# Minibinder variants against phosphoglycerate kinase

The target was phosphoglycerate kinase from Eggerthellaceae.

Target sequence, possibly a single domain: MGLDMYLTKRSAAARDEQGEMVAYWRKANHIHGWFERNVAYGELENCELYPVSFEQLMSLGITCQLVKANPESAPVLLPRQEGFFFGSSEYNDDYFMDVDDTLEIIRQVCDALQDGDELFYHAWW

Starting binder: SNRIRLLIRSVRESRDPGAAERYIQQGLFFGDMTEDEAEEFVEALMDLADPREVLRIMKELHAVSSGESKEVLSMLISILEEKMA

The two are predicted to dock like this:
Amino acid sequence: MGLDMYLTKRSAAARDEQGEMVAYWRKANHIHGWFERNVAYGELENCELYPVSFEQLMSLGITCQLVKANPESAPVLLPRQEGFFFGSSEYNDDYFMDVDDTLEIIRQVCDALQDGDELFYHAWW
Amino acid sequence: SNRIRLLIRSVRESRDPGAAERYIQQGLFFGDMTEDEAEEFVEALMDLADPREVLRIMKELHAVSSGESKEVLSMLISILEEKMA
Repeated sequence: MGLDMYLTKRSAAARDEQGEMVAYWRKANHIHGWFERNVAYGELENCELYPVSFEQLMSLGITCQLVKANPESAPVLLPRQEGFFFGSSEYNDDYFMDVDDTLEIIRQVCDALQDGDELFYHAWW
Repeated sequence: SNRIRLLIRSVRESRDPGAAERYIQQGLFFGDMTEDEAEEFVEALMDLADPREVLRIMKELHAVSSGESKEVLSMLISILEEKMA
């Protein structure tokens, strides 16, 4: 039980198919909140796919880097999001581990991304 | 790397000279830039913004950087200074 979060990639050749999962987080509620604000532009619906651009991923990367460089800014730059089974509301070691994991996810996803590919974020809880 | 190719494309498509510092920081974040990629990245930055301003930003970042980031910035600065000569 809890928040599961995904990035999926759909290639141009497989547009009618389910995408390939290229990233996964669990209970990284601060990262989920970022997608809700910056990709869904409001309330993110359970199990719905939201398109994500390369520029949006770069913006998340910069936000994560700023949080690493200035941890006191975490509640402002990348706040925890409250919810049932969304995980801890503390800015603890797990918070920053998820930030580090996100930076690596972005590098790997951007290396895998081909022209014409589409990326989607979704979560379920 | 493909992520560096995508970054360079973003620089080339940008119309905002004020974004140069963000793109430089993204290059440091992505890392693993070859000399050929670094040259292409610097050329894209020179087309985006005033090369003297780009150099100033790189030197400021270099002064506060360490490790791999400092090495990447040293390479970028060297390339940029050569192209400005």

All structures and binding effects here were computed, not measured, and may be mistaken.

## Step 1: p.Arg9Tyr

Arg9, in the binder's first helix, formed a salt bridge with target Asp115. Replacing it with tyrosine brought a large predicted loss against the starting design. Tyr9 found no lasting partner, probably because a neutral ring could not replace the attraction between opposite charges.

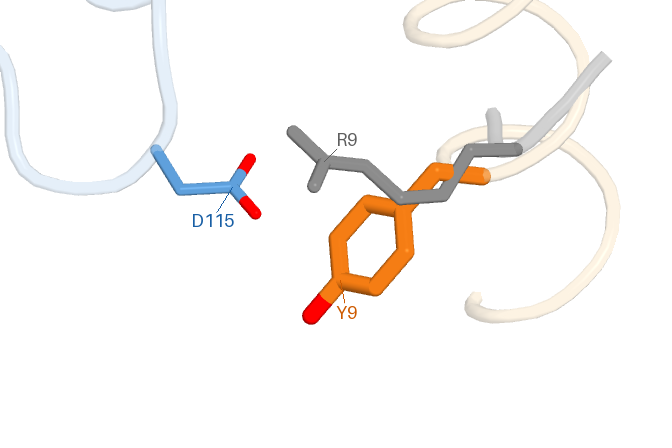
The p.Arg9Tyr site and target Asp115, with the old side chain in gray, the new in orange and the target in blue. Throughout, dashed lines are the polar contacts of just the one model drawn; the text goes by what most predictions agree on, which may be fewer bonds.

## Step 2: p.Leu7Phe and p.Arg9Leu

Binder Leu7, which grazed target Phe54 and Met58, became phenylalanine, while Arg9, the partner of target Asp115, became leucine. The pair ranked far lower than the start. The binder could not be placed reliably. Losing the salt bridge was a plausible cause, though the bulkier Phe7 may have contributed.

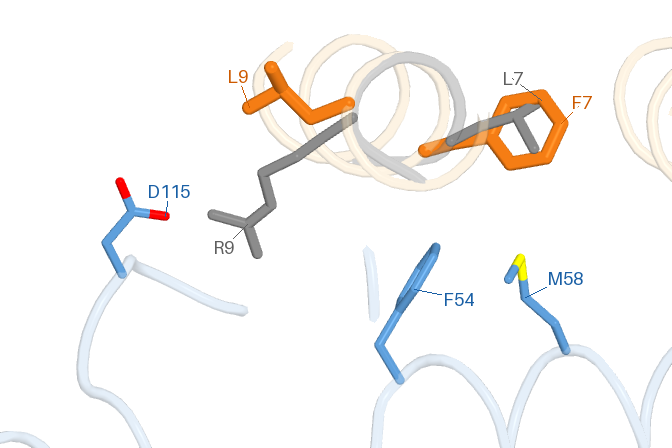
The p.Leu7Phe and p.Arg9Leu variant overlaid on the earlier pose, with target Phe54, Met58 and Asp115.

## Step 3: p.Arg3Phe

Binder Arg3 lay against target Arg107, Cys110 and Asp111, holding Asp111 through a salt bridge and a backbone hydrogen bond. With phenylalanine there, predicted affinity was much lower. The ring met target Phe54, Met58 and Cys110, and binder Phe29 lost its hold on target Arg107. The bonds to Asp111 apparently outweighed any repulsion between the arginines.

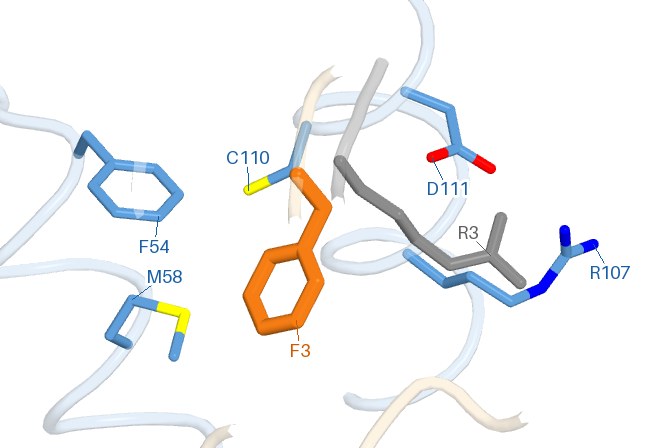
The p.Arg3Phe site among target Phe54, Met58, Arg107, Cys110 and Asp111.

## Step 4: p.Phe30Leu

In the binder's second helix, Phe30 rested on target Phe54 and Cys110. The leucine variant ranked higher and became the best design so far. Leu30 and neighbouring Phe29 settled against target Met58, and binder Leu6 reached target Cys110, although Phe29 left target Gln65. A smaller hydrophobic side chain may have let both helices seat better.

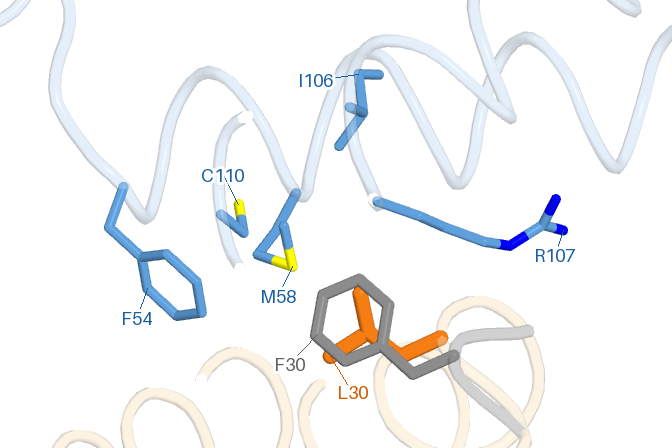
The p.Phe30Leu site with target Phe54, Met58, Ile106, Arg107 and Cys110.

## Step 5: p.Ser10Tyr and p.Phe29Gln

Binder Ser10 hydrogen-bonded to target Glu55. Binder Phe29 covered target Met58, Gly61, Leu103 and Ile106, with a backbone hydrogen bond to Arg107. Tyrosine and glutamine in their places were expected to hurt greatly, and no dependable complex emerged. A polar amide may have suited the nonpolar patch poorly, or the tyrosine may have crowded the interface.

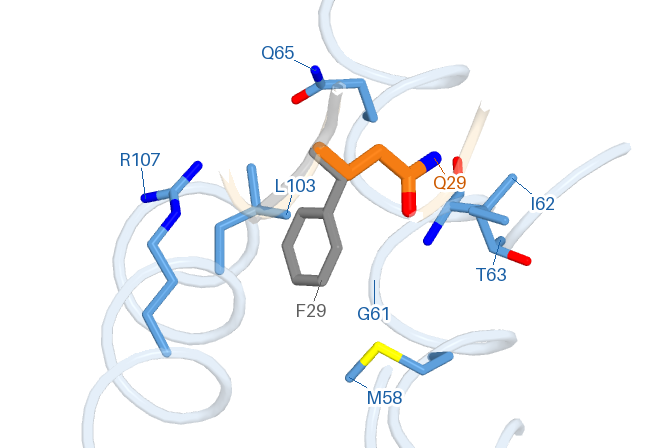
The p.Phe29Gln mutation superimposed on the earlier pose, near target Met58, Gly61, Leu103 and Arg107.

## Step 6: p.Tyr23Lys and p.Val72Ile

Binder Tyr23, in helix 2, only brushed target Glu55, and Val72, in helix 5, had no persistent target contact. Changing them to lysine and isoleucine gave a predicted gain, and both mutations were carried forward. Binder Lys23 and Arg22 now formed salt bridges with Glu55, and binder Gln26 hydrogen-bonded to it. Ile72 stayed off the interface, so charge pairing was the likelier explanation, though neither mutation was tested alone.

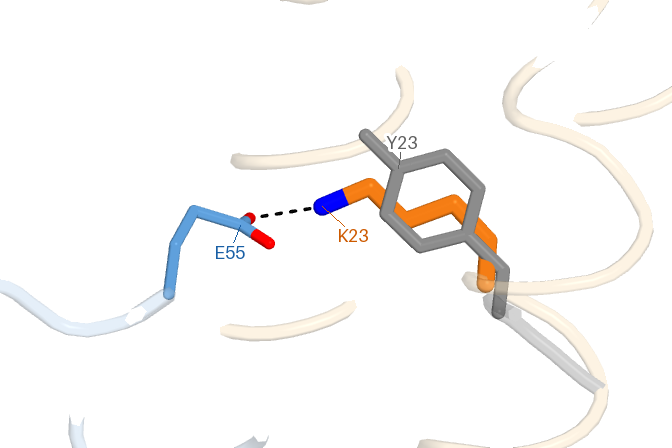
The p.Tyr23Lys site beside target Glu55.

## Step 7: p.Phe29Asn and p.Leu30Val

Binder Phe29 spanned target Met58, Gly61, Gln65, Leu103, Ile106 and Arg107, while binder Leu30 leaned on Met58. The variant with asparagine and valine was far inferior by the score. Its binding position was uncertain, but shrinking both side chains and making one polar probably removed too much hydrophobic surface.

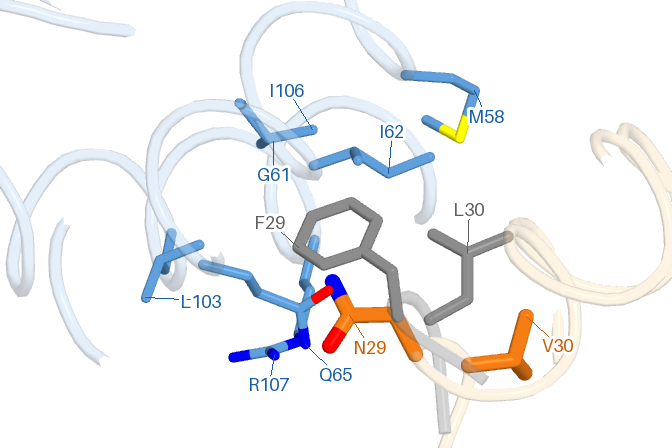
The p.Phe29Asn and p.Leu30Val variant overlaid on the earlier pose, near target Met58, Gly61, Leu103 and Ile106.

## Step 8: p.Ser1Tyr and p.Arg22Tyr

Tyrosine replaced both the binder's terminal Ser1, which skimmed target Asp111, and its Arg22, which paired with target Glu55. Predicted affinity was lower. Tyr1 remained marginal, and Tyr22 lay on target Ile62. That packing seemingly failed to repay the lost salt bridge, although the terminal change may also have mattered.

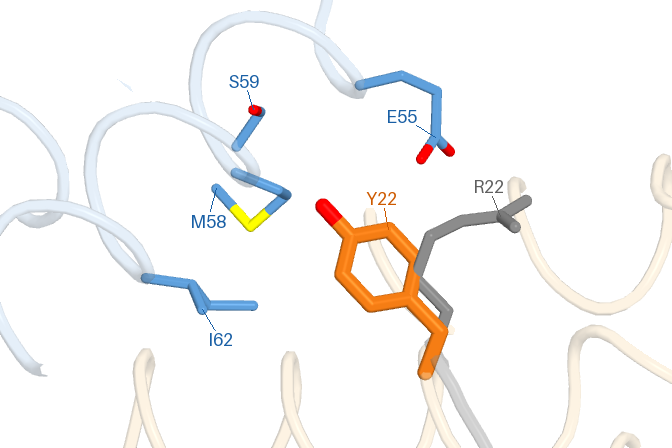
The p.Arg22Tyr site with target Glu55, Met58, Ser59 and Ile62.

## Step 9: p.Ser1His and p.Ser10Phe

Binder Ser1, at the fringe of target Asp111, became histidine, and binder Ser10, by now against target Phe54, became phenylalanine. The result was a predicted loss. His1 hardly engaged the target, while Phe10 touched target Phe54 and Glu55. The contacts gave no clear explanation, though a nonpolar ring may have been a poor neighbour for the charged glutamate.

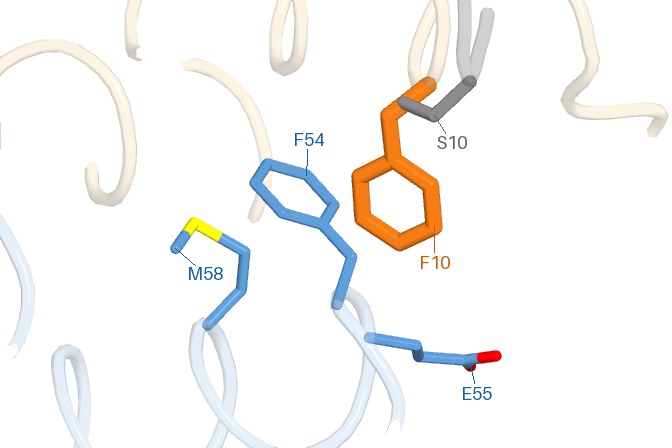
The p.Ser10Phe site with target Phe54, Glu55 and Met58.

## Step 10: p.Gln26Met and p.Phe29Val

Binder Gln26 hydrogen-bonded to target Glu55 and touched Met58, while binder Phe29 bridged the target helices carrying Met58 and Leu103. With methionine and valine, the variant was superior by the score and became the best design so far.

Met26 nestled against target Phe54 and Met58. Val29 fitted against target Gly61, Ile62 and Gln65, keeping the backbone bond to Arg107, and binder Ser10 and Arg22 gained hydrogen bonds to target Glu55. Flexible methionine and compact valine may together have allowed a closer fit, but their shares could not be separated.

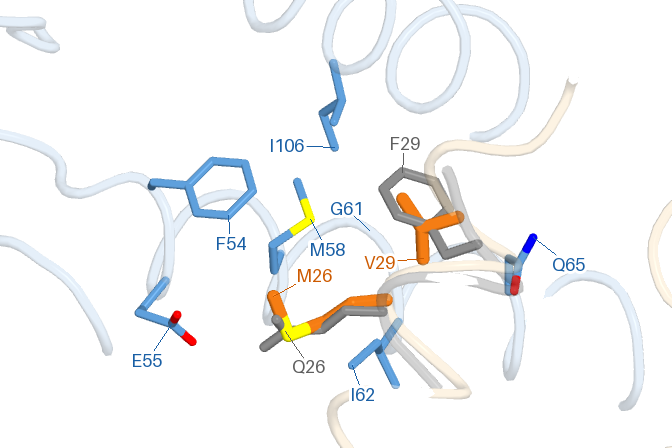
The p.Gln26Met and p.Phe29Val sites with target Phe54, Glu55, Met58, Gly61, Ile62 and Gln65.

## Step 11: p.Val29Ile and p.Leu30Lys

Binder Val29 contacted target Gly61, Ile62 and Gln65, and binder Leu30 sat on target Phe54, Met58 and Cys110. The isoleucine and lysine variant ranked much lower. Ile29 stayed near its old place, but Lys30 moved to target Leu103 and Arg107 and formed a salt bridge with Glu104. Both positions lost their backbone bonds to Arg107. The new charge pair probably could not compensate for this and for the vacated hydrophobic patch.

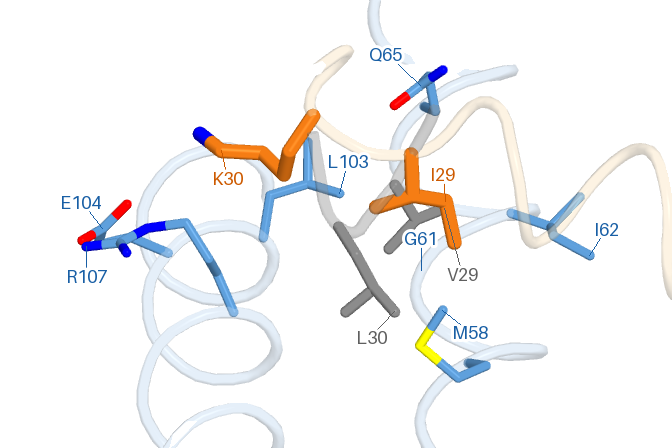
The p.Val29Ile and p.Leu30Lys sites with target Met58, Ile62, Gln65, Leu103, Glu104 and Arg107.

## Step 12: p.Glu68Asp

From binder helix 5, Glu68 formed a salt bridge with target Arg107. Shortening it to aspartate left predicted affinity about unchanged, and glutamate was retained. Asp68 no longer held the target, suggesting that this bridge contributed little.

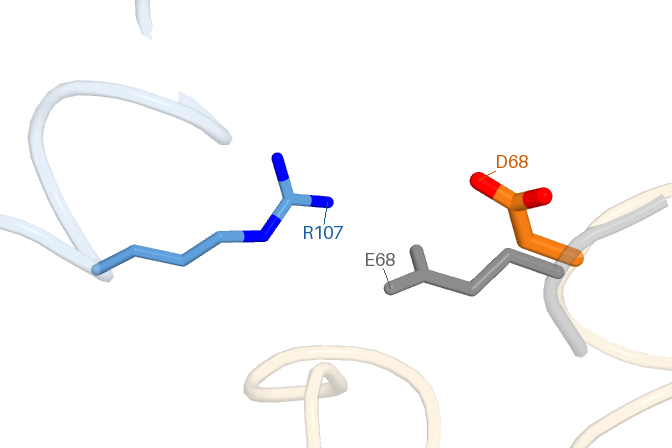
The p.Glu68Asp site and target Arg107.

## Step 13: p.Leu28Gly and p.Val29Ala

Binder Leu28 made a backbone hydrogen bond to target Gln65, beside binder Val29 on target Gly61 and Ile62. Trimming them to glycine and alanine caused a large predicted loss, with no trustworthy bound arrangement. Glycine may have loosened the helix, and alanine may have been too small to fill valine's space.

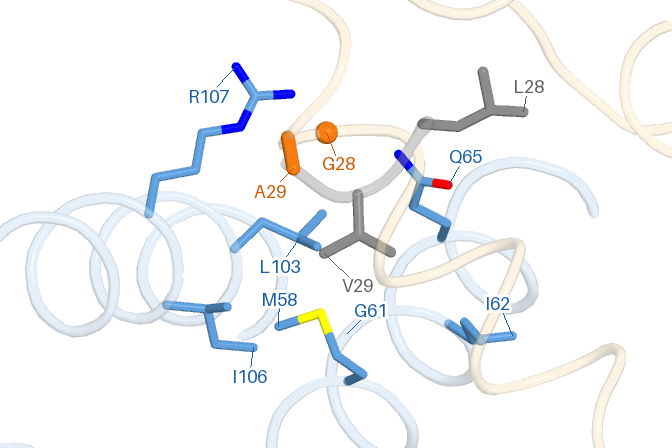
The p.Leu28Gly and p.Val29Ala variant superimposed on the earlier pose, near target Gly61, Ile62, Gln65 and Arg107.

## Step 14: p.Arg3Val

Binder Arg3 still paired with target Asp111 and lay along Arg107 and Cys110. Valine there was expected to hurt substantially. Val3 kept the packing on Cys110 and Asp111 and the backbone bond, but lost the salt bridge, while binder Leu6 and Leu30 slipped off Cys110. As in step 3, arginine's charge and reach appeared important.

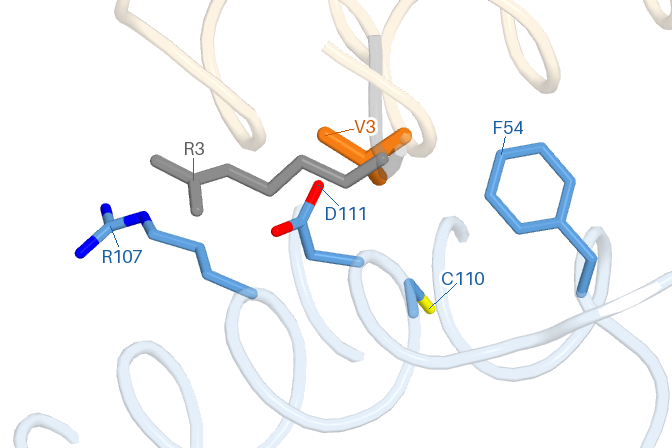
The p.Arg3Val site with target Phe54, Arg107, Cys110 and Asp111.

## Step 15: p.Gln25Ser and p.Leu28Arg

Binder Gln25, resting on target Ile62, became serine, and binder Leu28, backbone-bonded to target Gln65, became arginine. Predicted affinity was far lower, and the binder's placement was unresolved. Lost packing on Ile62 and added positive charge near target Arg107 were both possible causes.

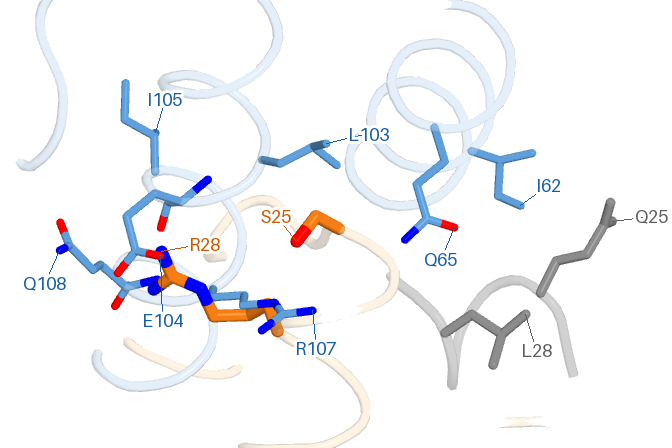
The p.Gln25Ser and p.Leu28Arg variant overlaid on the earlier pose, near target Ile62, Gln65, Glu104 and Arg107.

## Step 16: p.Asn2Glu

Binder Asn2 hydrogen-bonded to the backbone of target Cys110, Asp111 and Leu113. The glutamate variant ranked about level and was not kept. Glu2 lost those bonds, still touched Asp111 and approached the like charge of target Asp115. A new backbone bond from binder Leu28 to target Arg107 may have offset the cost.

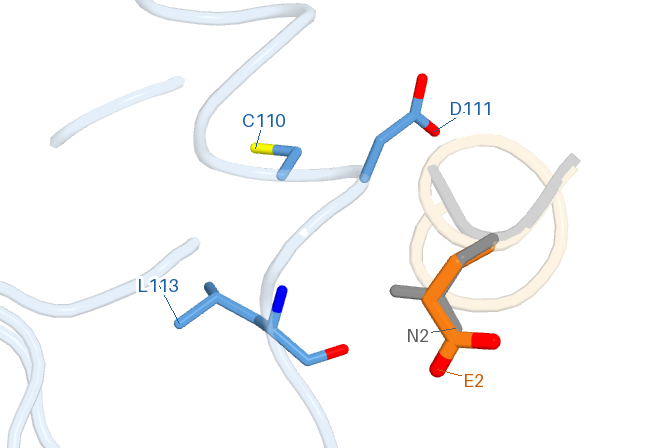
The p.Asn2Glu site with target Cys110, Asp111 and Leu113.

## The best design overall

The design from step 10 ranked far higher than the start, and its interface was predicted with confidence. It carried p.Tyr23Lys, p.Gln26Met, p.Phe29Val, p.Phe30Leu and p.Val72Ile.

Final binder: SNRIRLLIRSVRESRDPGAAERKIQMGLVLGDMTEDEAEEFVEALMDLADPREVLRIMKELHAVSSGESKEILSMLISILEEKMA

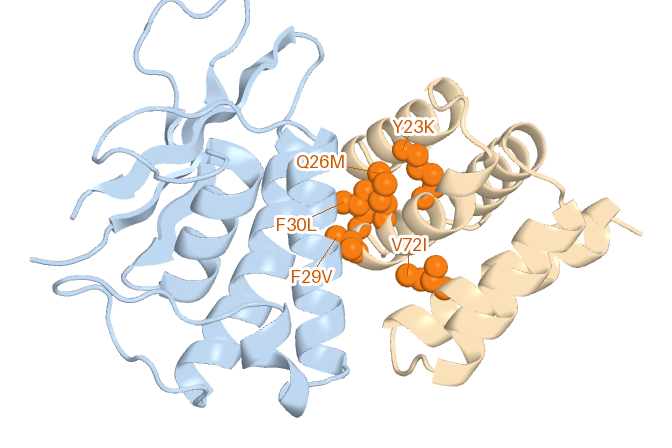
The final complex, with the target in pale blue, the binder in pale orange and side chains that differ from the start as orange spheres.

## What the target wanted from a binder

The predictions favored medium-sized nonpolar side chains on binder helix 2: Met26 and Leu30 over target Phe54 and Met58, and Val29 against target Gly61 and Ile62. From helix 1, Leu6 joined them on target Phe54 and Cys110.

Around this core, they favored positive binder residues facing target acids: Arg3 at Asp111, Arg5 and Arg9 at Asp115, and Arg22 and Lys23 at Glu55. Single mutations supported binder Arg3, Arg9 and Leu30 directly, whereas Arg5 and Leu6 were never varied. Binder positions 2 and 68 tolerated the changes tried.

The clearest thing to avoid was replacing binder Arg3 or Arg9 with an uncharged residue. With less certainty, because the mutations came in pairs, the predictions also disfavored aromatic rings at binder positions 10 and 22, polar or tiny side chains at 29, lysine or valine at 30, serine at 25, and glycine or arginine at 28.